Variants of a minibinder against a bacterial ABM domain-containing protein

We start with a helical minibinder of 94 residues, sitting with its second and third helices against a largely helical face of its target, a bacterial ABM domain-containing protein. Every structure and binding outcome here is a computational prediction, and none comes from an experiment.

The target sequence is: MSHHSHHSHPLVALARVRAQPARRRALQDALAALVEPSRAEEGCFDYTPFELLEEPGTFYVRETWADQEALDFHLATPHFQAFAARFADLLAEPIRLIPLREVPFTATAEPA

The starting binder is: SKEETKRKKKEFSELADQFIAVAKKIQANPNNEKAKAEAKKLFIAAFKVVNQLIKANGPDVIDKALVRKLAEVMRSFHKAFGEIDYLLFLEAPQ

Backbone model:
């Protein structure tokens, strides 16, 4: 039988961020400016923006947070709030957070 | 001005406290649709005040006390609505 220690897992997500047509470079620069401050947060395990090659101006940020509290804190930081203040000027649509679960690699270890 | 900034910070704190209180009602009863509608209005109003502060003063206006209150708001939002719902509220174009 599994014990409760499995309830605390890092949060893994992709955040889809789409620029308004004239704002591709401005959004790219804004996302780049978030990388170092976000990675400096104690609860940030990964913060890496990517641009879709087939759809320029559409970005996915690969994010990993220690837990939900770490993500809640990220959203409260001055660097995130500065970015959020520009949503109306930069974004074509609301950011879509796409939570992910790592596909387990097969383990043959005996159950405890 | 400095006095306007102080007034806006107080306005945010009051909206945040109201939101947190309503969010607790939702946590106690997830089917309370009236509380959900009220919380949404308060969250949007609080977010607008933060945006006004940043636009007028730059992001450094978000001091440690504001970060703590904002984090409490985000935590309360998550407990009441779940992570997907509060992202939609944060990211709606104005």
């Amino acid at each position: 039988m599994s014990h409760h220690s499995h309830h605390s897992h890092p949060l893994v997500a992709l955040a889809r961020v789409r620029a308004q047509p004239a704002r591709r470079r401005a959004l790219q620069d804004a996302l780049a400016a978030l990388v170092e401050p976000s990675r400096a947060e104690e609860g940030c395990f990964d913060y890496t923006p990517f641009e879709l090659l087939e759809e320029p101006g559409t970005f996915y940020v690969r994010e990993t947070w220690a837990d939900q509290e770490a993500l809640d804190f990220h959203l409260a930081t001055p660097h995130f709030q500065a970015f959020a203040a520009r949503f109306a000027d930069l974004l074509a649509e609301p950011i879509r957070l796409i939570p992910l679960r790592e596909v387990p690699f097969t383990a043959t270890a005996e159950p405890a | 001005s400095k006095e306007e900034t102080k007034r806006k910070k107080k306005e945010f704190s009051e909206l945040a406290d109201q939101f947190i209180a309503v969010a607790k009602k939702i946590q106690a009863n997830p089917n309370n649709e009236k509380a959900k509608a009220e919380a949404k209005k308060l969250f949007i109003a609080a977010f607008k005040v933060v945006n006004q502060l940043i636009k007028a003063n730059g992001p450094d206006v978000i001091d440690k006390a504001l970060v703590r209150k904002l984090a409490e708001v985000m935590r309360s939002f998550h407990k009441a609505f779940g992570e997907i719902d509060y992202l939609l509220f944060l990211e709606a174009p104005q």

From the binder's second helix, V50, N51 and I54 cover a patch formed by target Q81, A82 and A85. In the loop that follows, binder P59 rests on target A82, and I62 on target P78. The third helix lays V67 against target F73 and P78, L70 against target A76 and Q81, M74 against target D72 and L75, and H78 against target Q68. Each step edits the current lead, the best binder so far, and is compared with it.

1. L70V+I84L+A92D gives a poorer predicted binder. In the third helix, the shorter valine keeps target A76 but no longer reaches Q81. The new loop leucine picks up target L97 and P99, while binder position 92 makes no lasting contact either way. The lost reach may be the cost, but we cannot separate the three edits, and we keep the starting design.

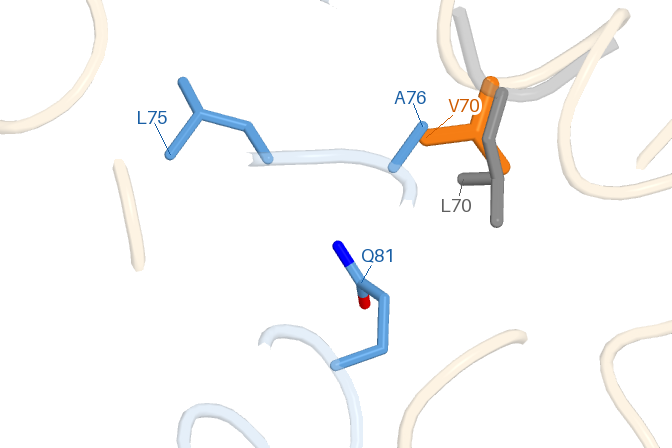
L70V is shown near target L75, A76 and Q81, with the old side chain gray, the new one orange and target residues blue. Dashes in these pictures mark polar contacts in a single prediction; the description keeps to bonds found in a majority of the models.

2. With R75N, computed binding goes up. The arginine in the third helix only grazes target D72, whereas asparagine settles against it and forms a hydrogen bond. A short amide seems well placed to meet that carboxylate here. Binder I62 also gains contact with target Q81, and this variant becomes the current lead.

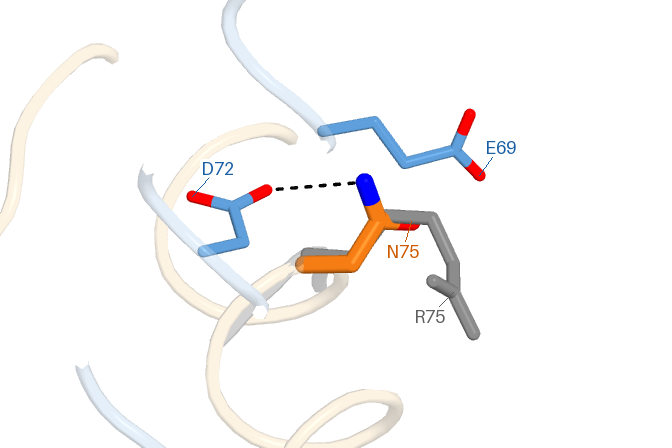
R75N is shown beside target E69 and D72.

3. F89L is predicted to bind worse. The phenylalanine, in the fourth helix, lies against target F80 and F87, and leucine holds on to neither. The binder shifts, gaining some contacts and losing others, including the packing of N75 against target D72. In this design, the ring probably helps seat the helix on its aromatic partners, and F89 stays.

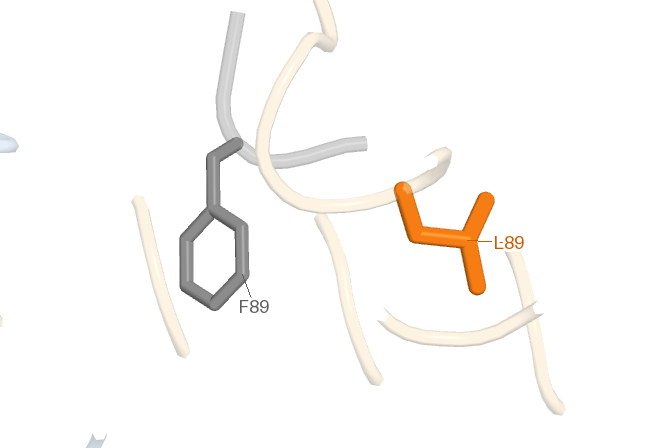
F89L is shown with the old binder laid onto the new pose.

4. H78L makes the modelled interaction far weaker. Histidine in the third helix touches target Q68 and hydrogen-bonds to it. A leucine side chain cannot make that bond, which may explain the loss, although the variant has no reliable placement for us to inspect. We keep histidine.

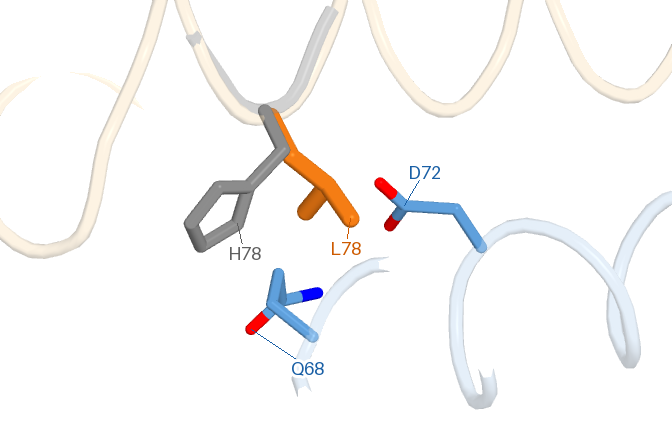
H78L is laid onto the earlier design's pose, near target Q68 and D72.

5. F47Y+A71L+L90I is a far poorer predicted binder. In the current lead, F47 meets target Q81, A71 meets target F73, and L90 meets target F87 and P94. With three helices altered, the binder cannot be placed with confidence. Leucine might crowd the space that alanine fits, but no edit can be singled out, and none is kept.

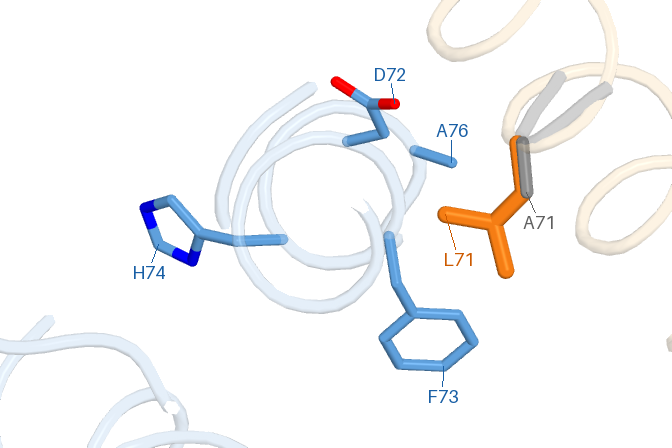
A71L is laid onto the earlier design's pose, near target D72, F73, H74 and A76.

6. With I62L+V67A+L87V, computed binding goes down sharply. The loop leucine preserves the contacts with target P78 and Q81. Binder V67, however, spans target F73, A76 and P78, while alanine merely brushes A76, and binder position 87 lets go of target P94. Lost hydrophobic bulk at 67 is a plausible cause, though it is not tested alone. The current lead stands.

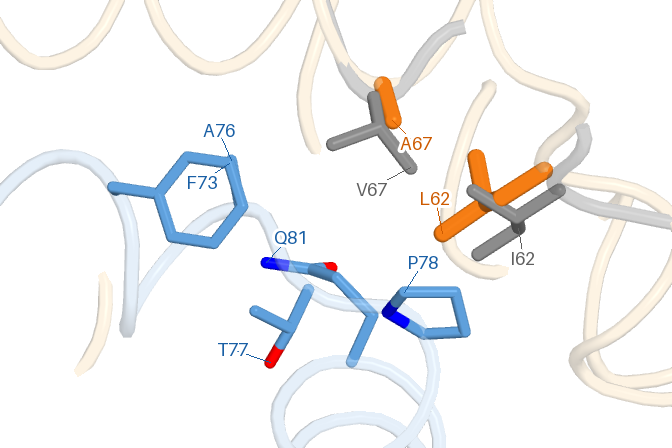
I62L and V67A are shown with target F73, A76, P78 and Q81.

7. I54H+I84L+L87K is predicted to bind far worse. Binder position 54 trades target Q81 for A82, and position 84 loses target L75, while lysine still lies against target P94. Binder F47 and P59 lose their contacts too. This suggests a loosening spread across the interface, and we carry none of these edits forward.

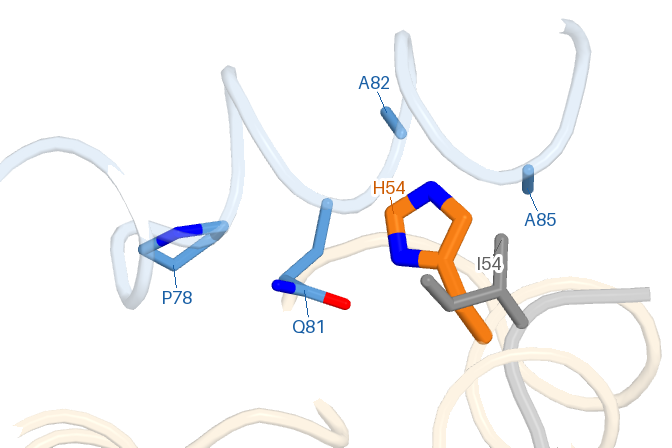
I54H is shown among target P78, Q81, A82 and A85.

8. H78Y gives a far poorer predicted binder. Where histidine bonds to target Q68, the tyrosine variant finds no dependable arrangement on the target. A ring with a polar group is apparently not enough, perhaps because tyrosine is longer and holds its hydroxyl rigidly in the wrong place. Histidine stays again.

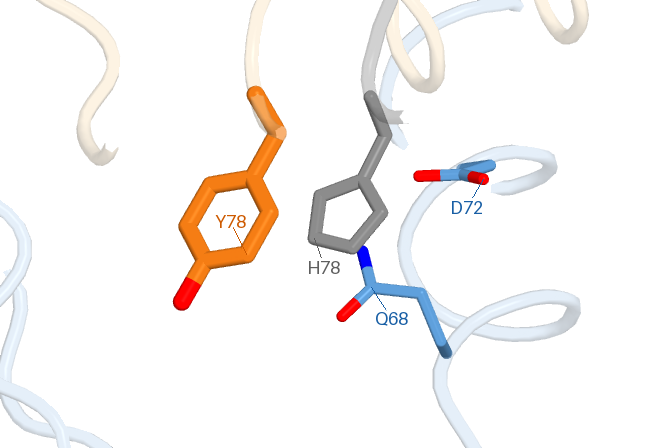
H78Y is shown with target Q68 and D72.

9. With F47M, the modelled interaction gets stronger. Phenylalanine in the second helix rests on target Q81, while methionine hardly reaches it, so the contacts do not explain the gain. A flexible side chain may simply be easier to accommodate. M47 joins the current lead, alongside N75.

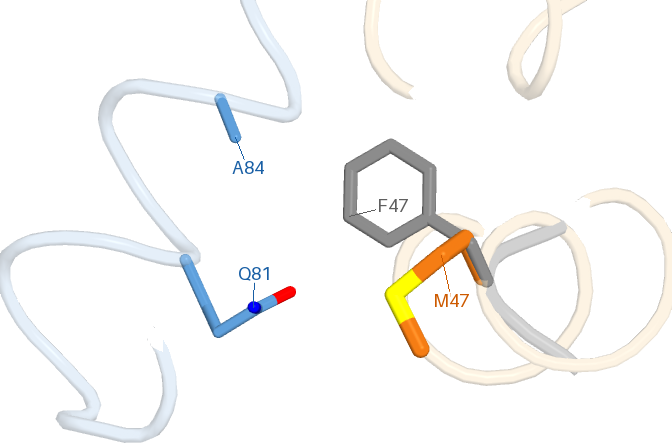
F47M is shown near target Q81 and A84.

10. V67L+N75R+P93S is a better predicted binder. Proline in the fourth helix has no stable partner, but serine nestles against target A85 and F87 and hydrogen-bonds to the backbone of target A88. Binder L67 keeps target F73 and A76 while giving up P78, and the return to R75 sacrifices the bond to target D72. Elsewhere, binder Y86 gains target L75, and binder A71 loses target F73. The serine is an attractive explanation, but it is never tried alone. All three edits enter the current lead.

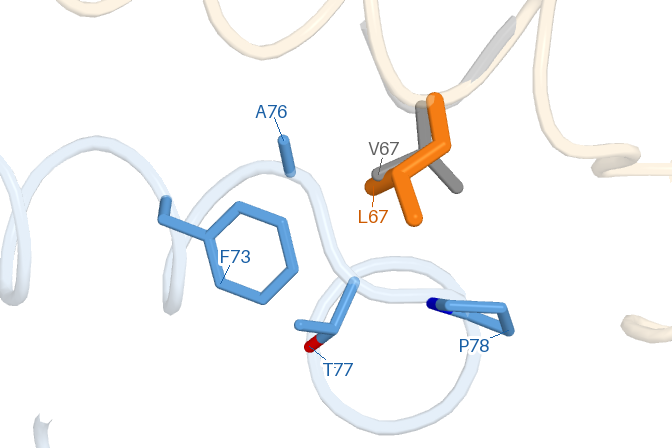
V67L is shown with target F73, A76, T77 and P78.

11. V50Q leaves computed binding about the same. Both side chains only skim target Q81 from the second helix, so the added amide seems to find nothing useful to do. We keep valine.

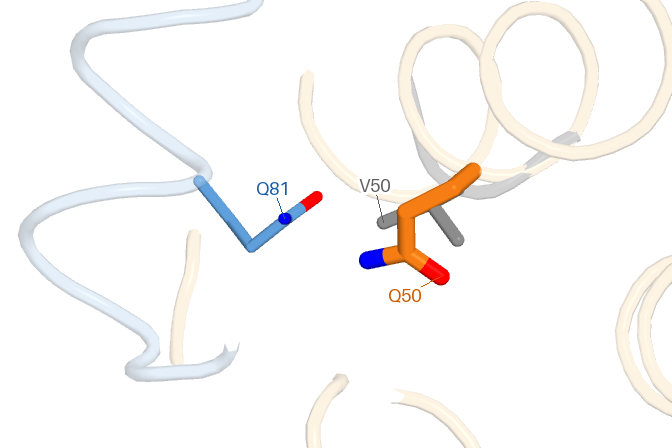
V50Q is shown beside target Q81.

12. L90M is predicted to bind about as well as the current lead. Leucine in the fourth helix covers target F87, A88 and P94, and methionine extends that to target L91 and E93. Touching more residues brings no evident benefit, perhaps because the useful surface is already covered. L90 remains.

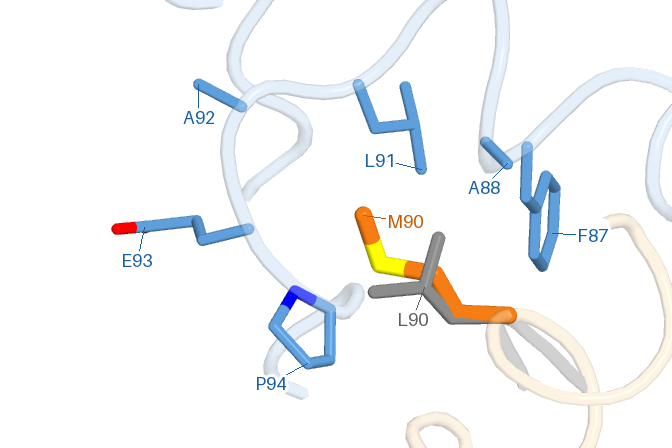
L90M is shown with target F87, A88, L91, E93 and P94.

13. With L70Y, the modelled interaction gets far weaker. Leucine fits against target A76 and Q81, but tyrosine ends up at target P94 in a shifted pose. Binder I62 loses target Q81, and binder F89 loses target A84. We can infer that the ring is too bulky for the original site, and we keep leucine.

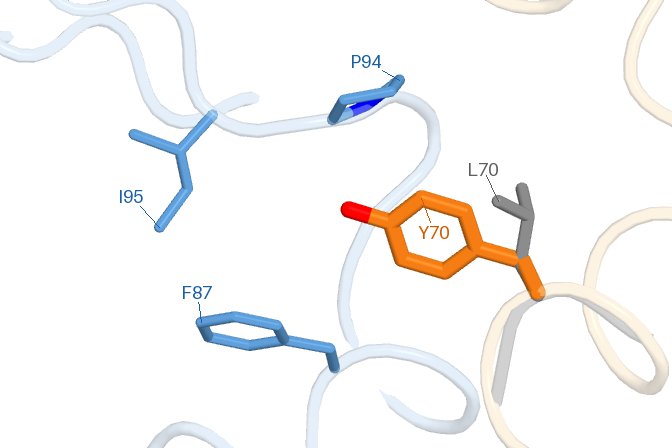
L70Y is shown near target F87, P94 and I95, with the old binder laid onto the new pose.

14. H78R+F89L+L90H leaves the modelled interaction essentially unchanged. Arginine keeps the hydrogen bond to target Q68 and adds salt bridges to target E69 and D72. Binder R75 also pairs with target E69, while Y86 loses target L75. Histidine at 90 retains leucine's partners, and L89 this time holds target F80 and F87, losing only A84. The cost of F89L may therefore depend on its surroundings, or be offset here. The current lead stays.

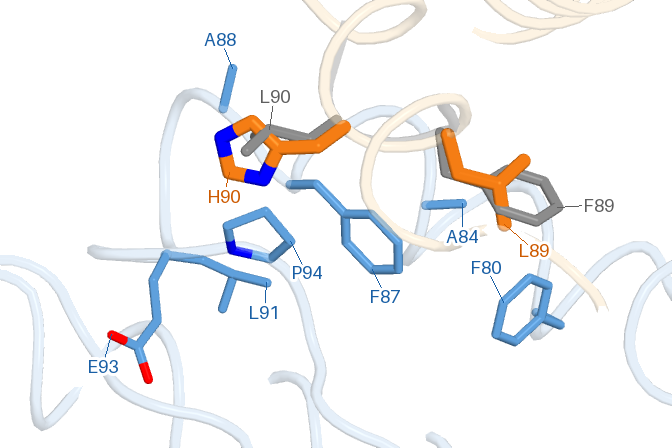
L90H and F89L are shown with target F80, A84, F87, A88 and P94.

15. With L87V, computed binding holds about level. Valine in the fourth helix reaches target P94 just as leucine does. That hints that the other edits mattered more in step 6, although the surrounding design has since changed. We retain L87.

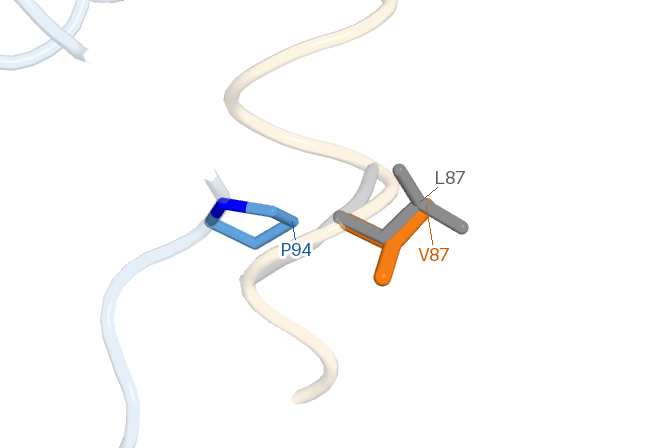
L87V is shown beside target P94.

16. H78R on its own is predicted to bind about equally well. Arginine lies against target Q68 and D72, exchanging the hydrogen bond to Q68 for a salt bridge with D72. Unlike leucine or tyrosine, it is both flexible and charged, which may let it replace one polar interaction with another. The current lead keeps histidine.

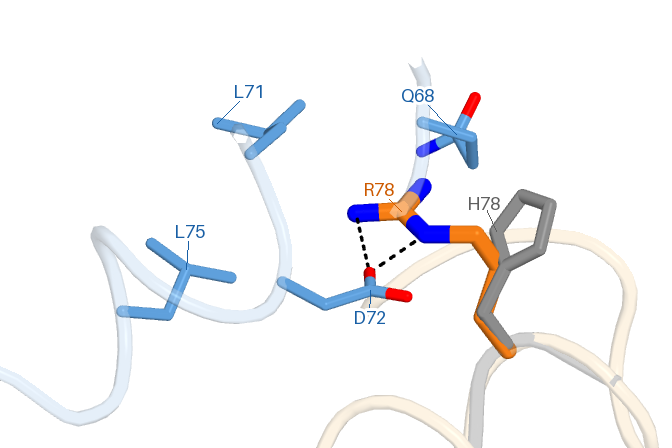
H78R is shown with target Q68, L71, D72 and L75.

17. P59Q makes little difference to computed binding. In the loop after the second helix, either residue rests on target P78 and A82, so proline's rigid ring appears dispensable. The edit is not carried forward.

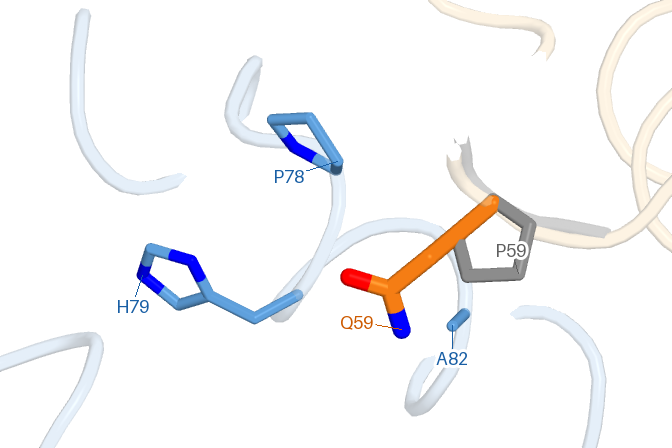
P59Q is shown near target P78, H79 and A82.

The best design overall comes from step 10, and it is a far better predicted binder than the start, with a confidently modelled interface. Its net edits are F47M+V67L+P93S, since position 75 has returned to arginine.

Its sequence is: SKEETKRKKKEFSELADQFIAVAKKIQANPNNEKAKAEAKKLFIAAMKVVNQLIKANGPDVIDKALLRKLAEVMRSFHKAFGEIDYLLFLEASQ

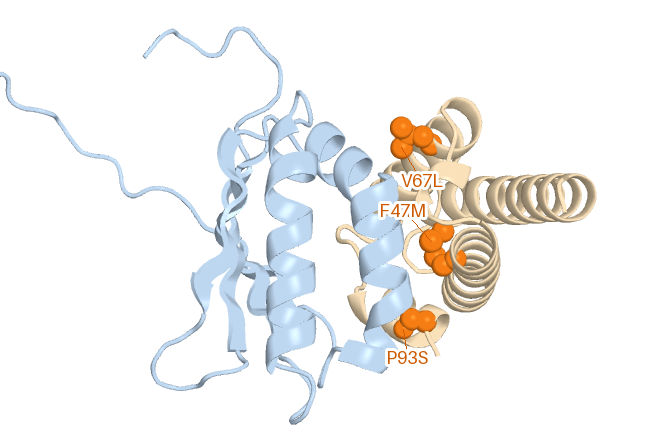
The whole final complex is shown with the target pale blue, the binder pale orange and the side chains that differ from the start as orange spheres.

So what does this target want? The predictions favor medium-sized hydrophobic side chains on the binder's third helix, with L67 against target F73 and A76, and L70 against target A76 and Q81. Binder I54 and I62 complete the packing around target Q81. At binder position 78, they favor histidine or arginine, able to make a polar contact with target Q68 or D72.

On the fourth helix, they favor covering target F80, F87 and P94. Phenylalanine is the safer choice at binder position 89, while 87 and 90 tolerate some variation. Serine at binder position 93, bonded to the target backbone, belongs to the best combination. Methionine at 47 improves computed binding on its own, as does asparagine at 75, although the best design does without the latter.

The predictions argue against tyrosine at binder position 70 and against leucine or tyrosine at 78. Shrinking 67 or 70 also looks risky, though that evidence comes only from combined edits.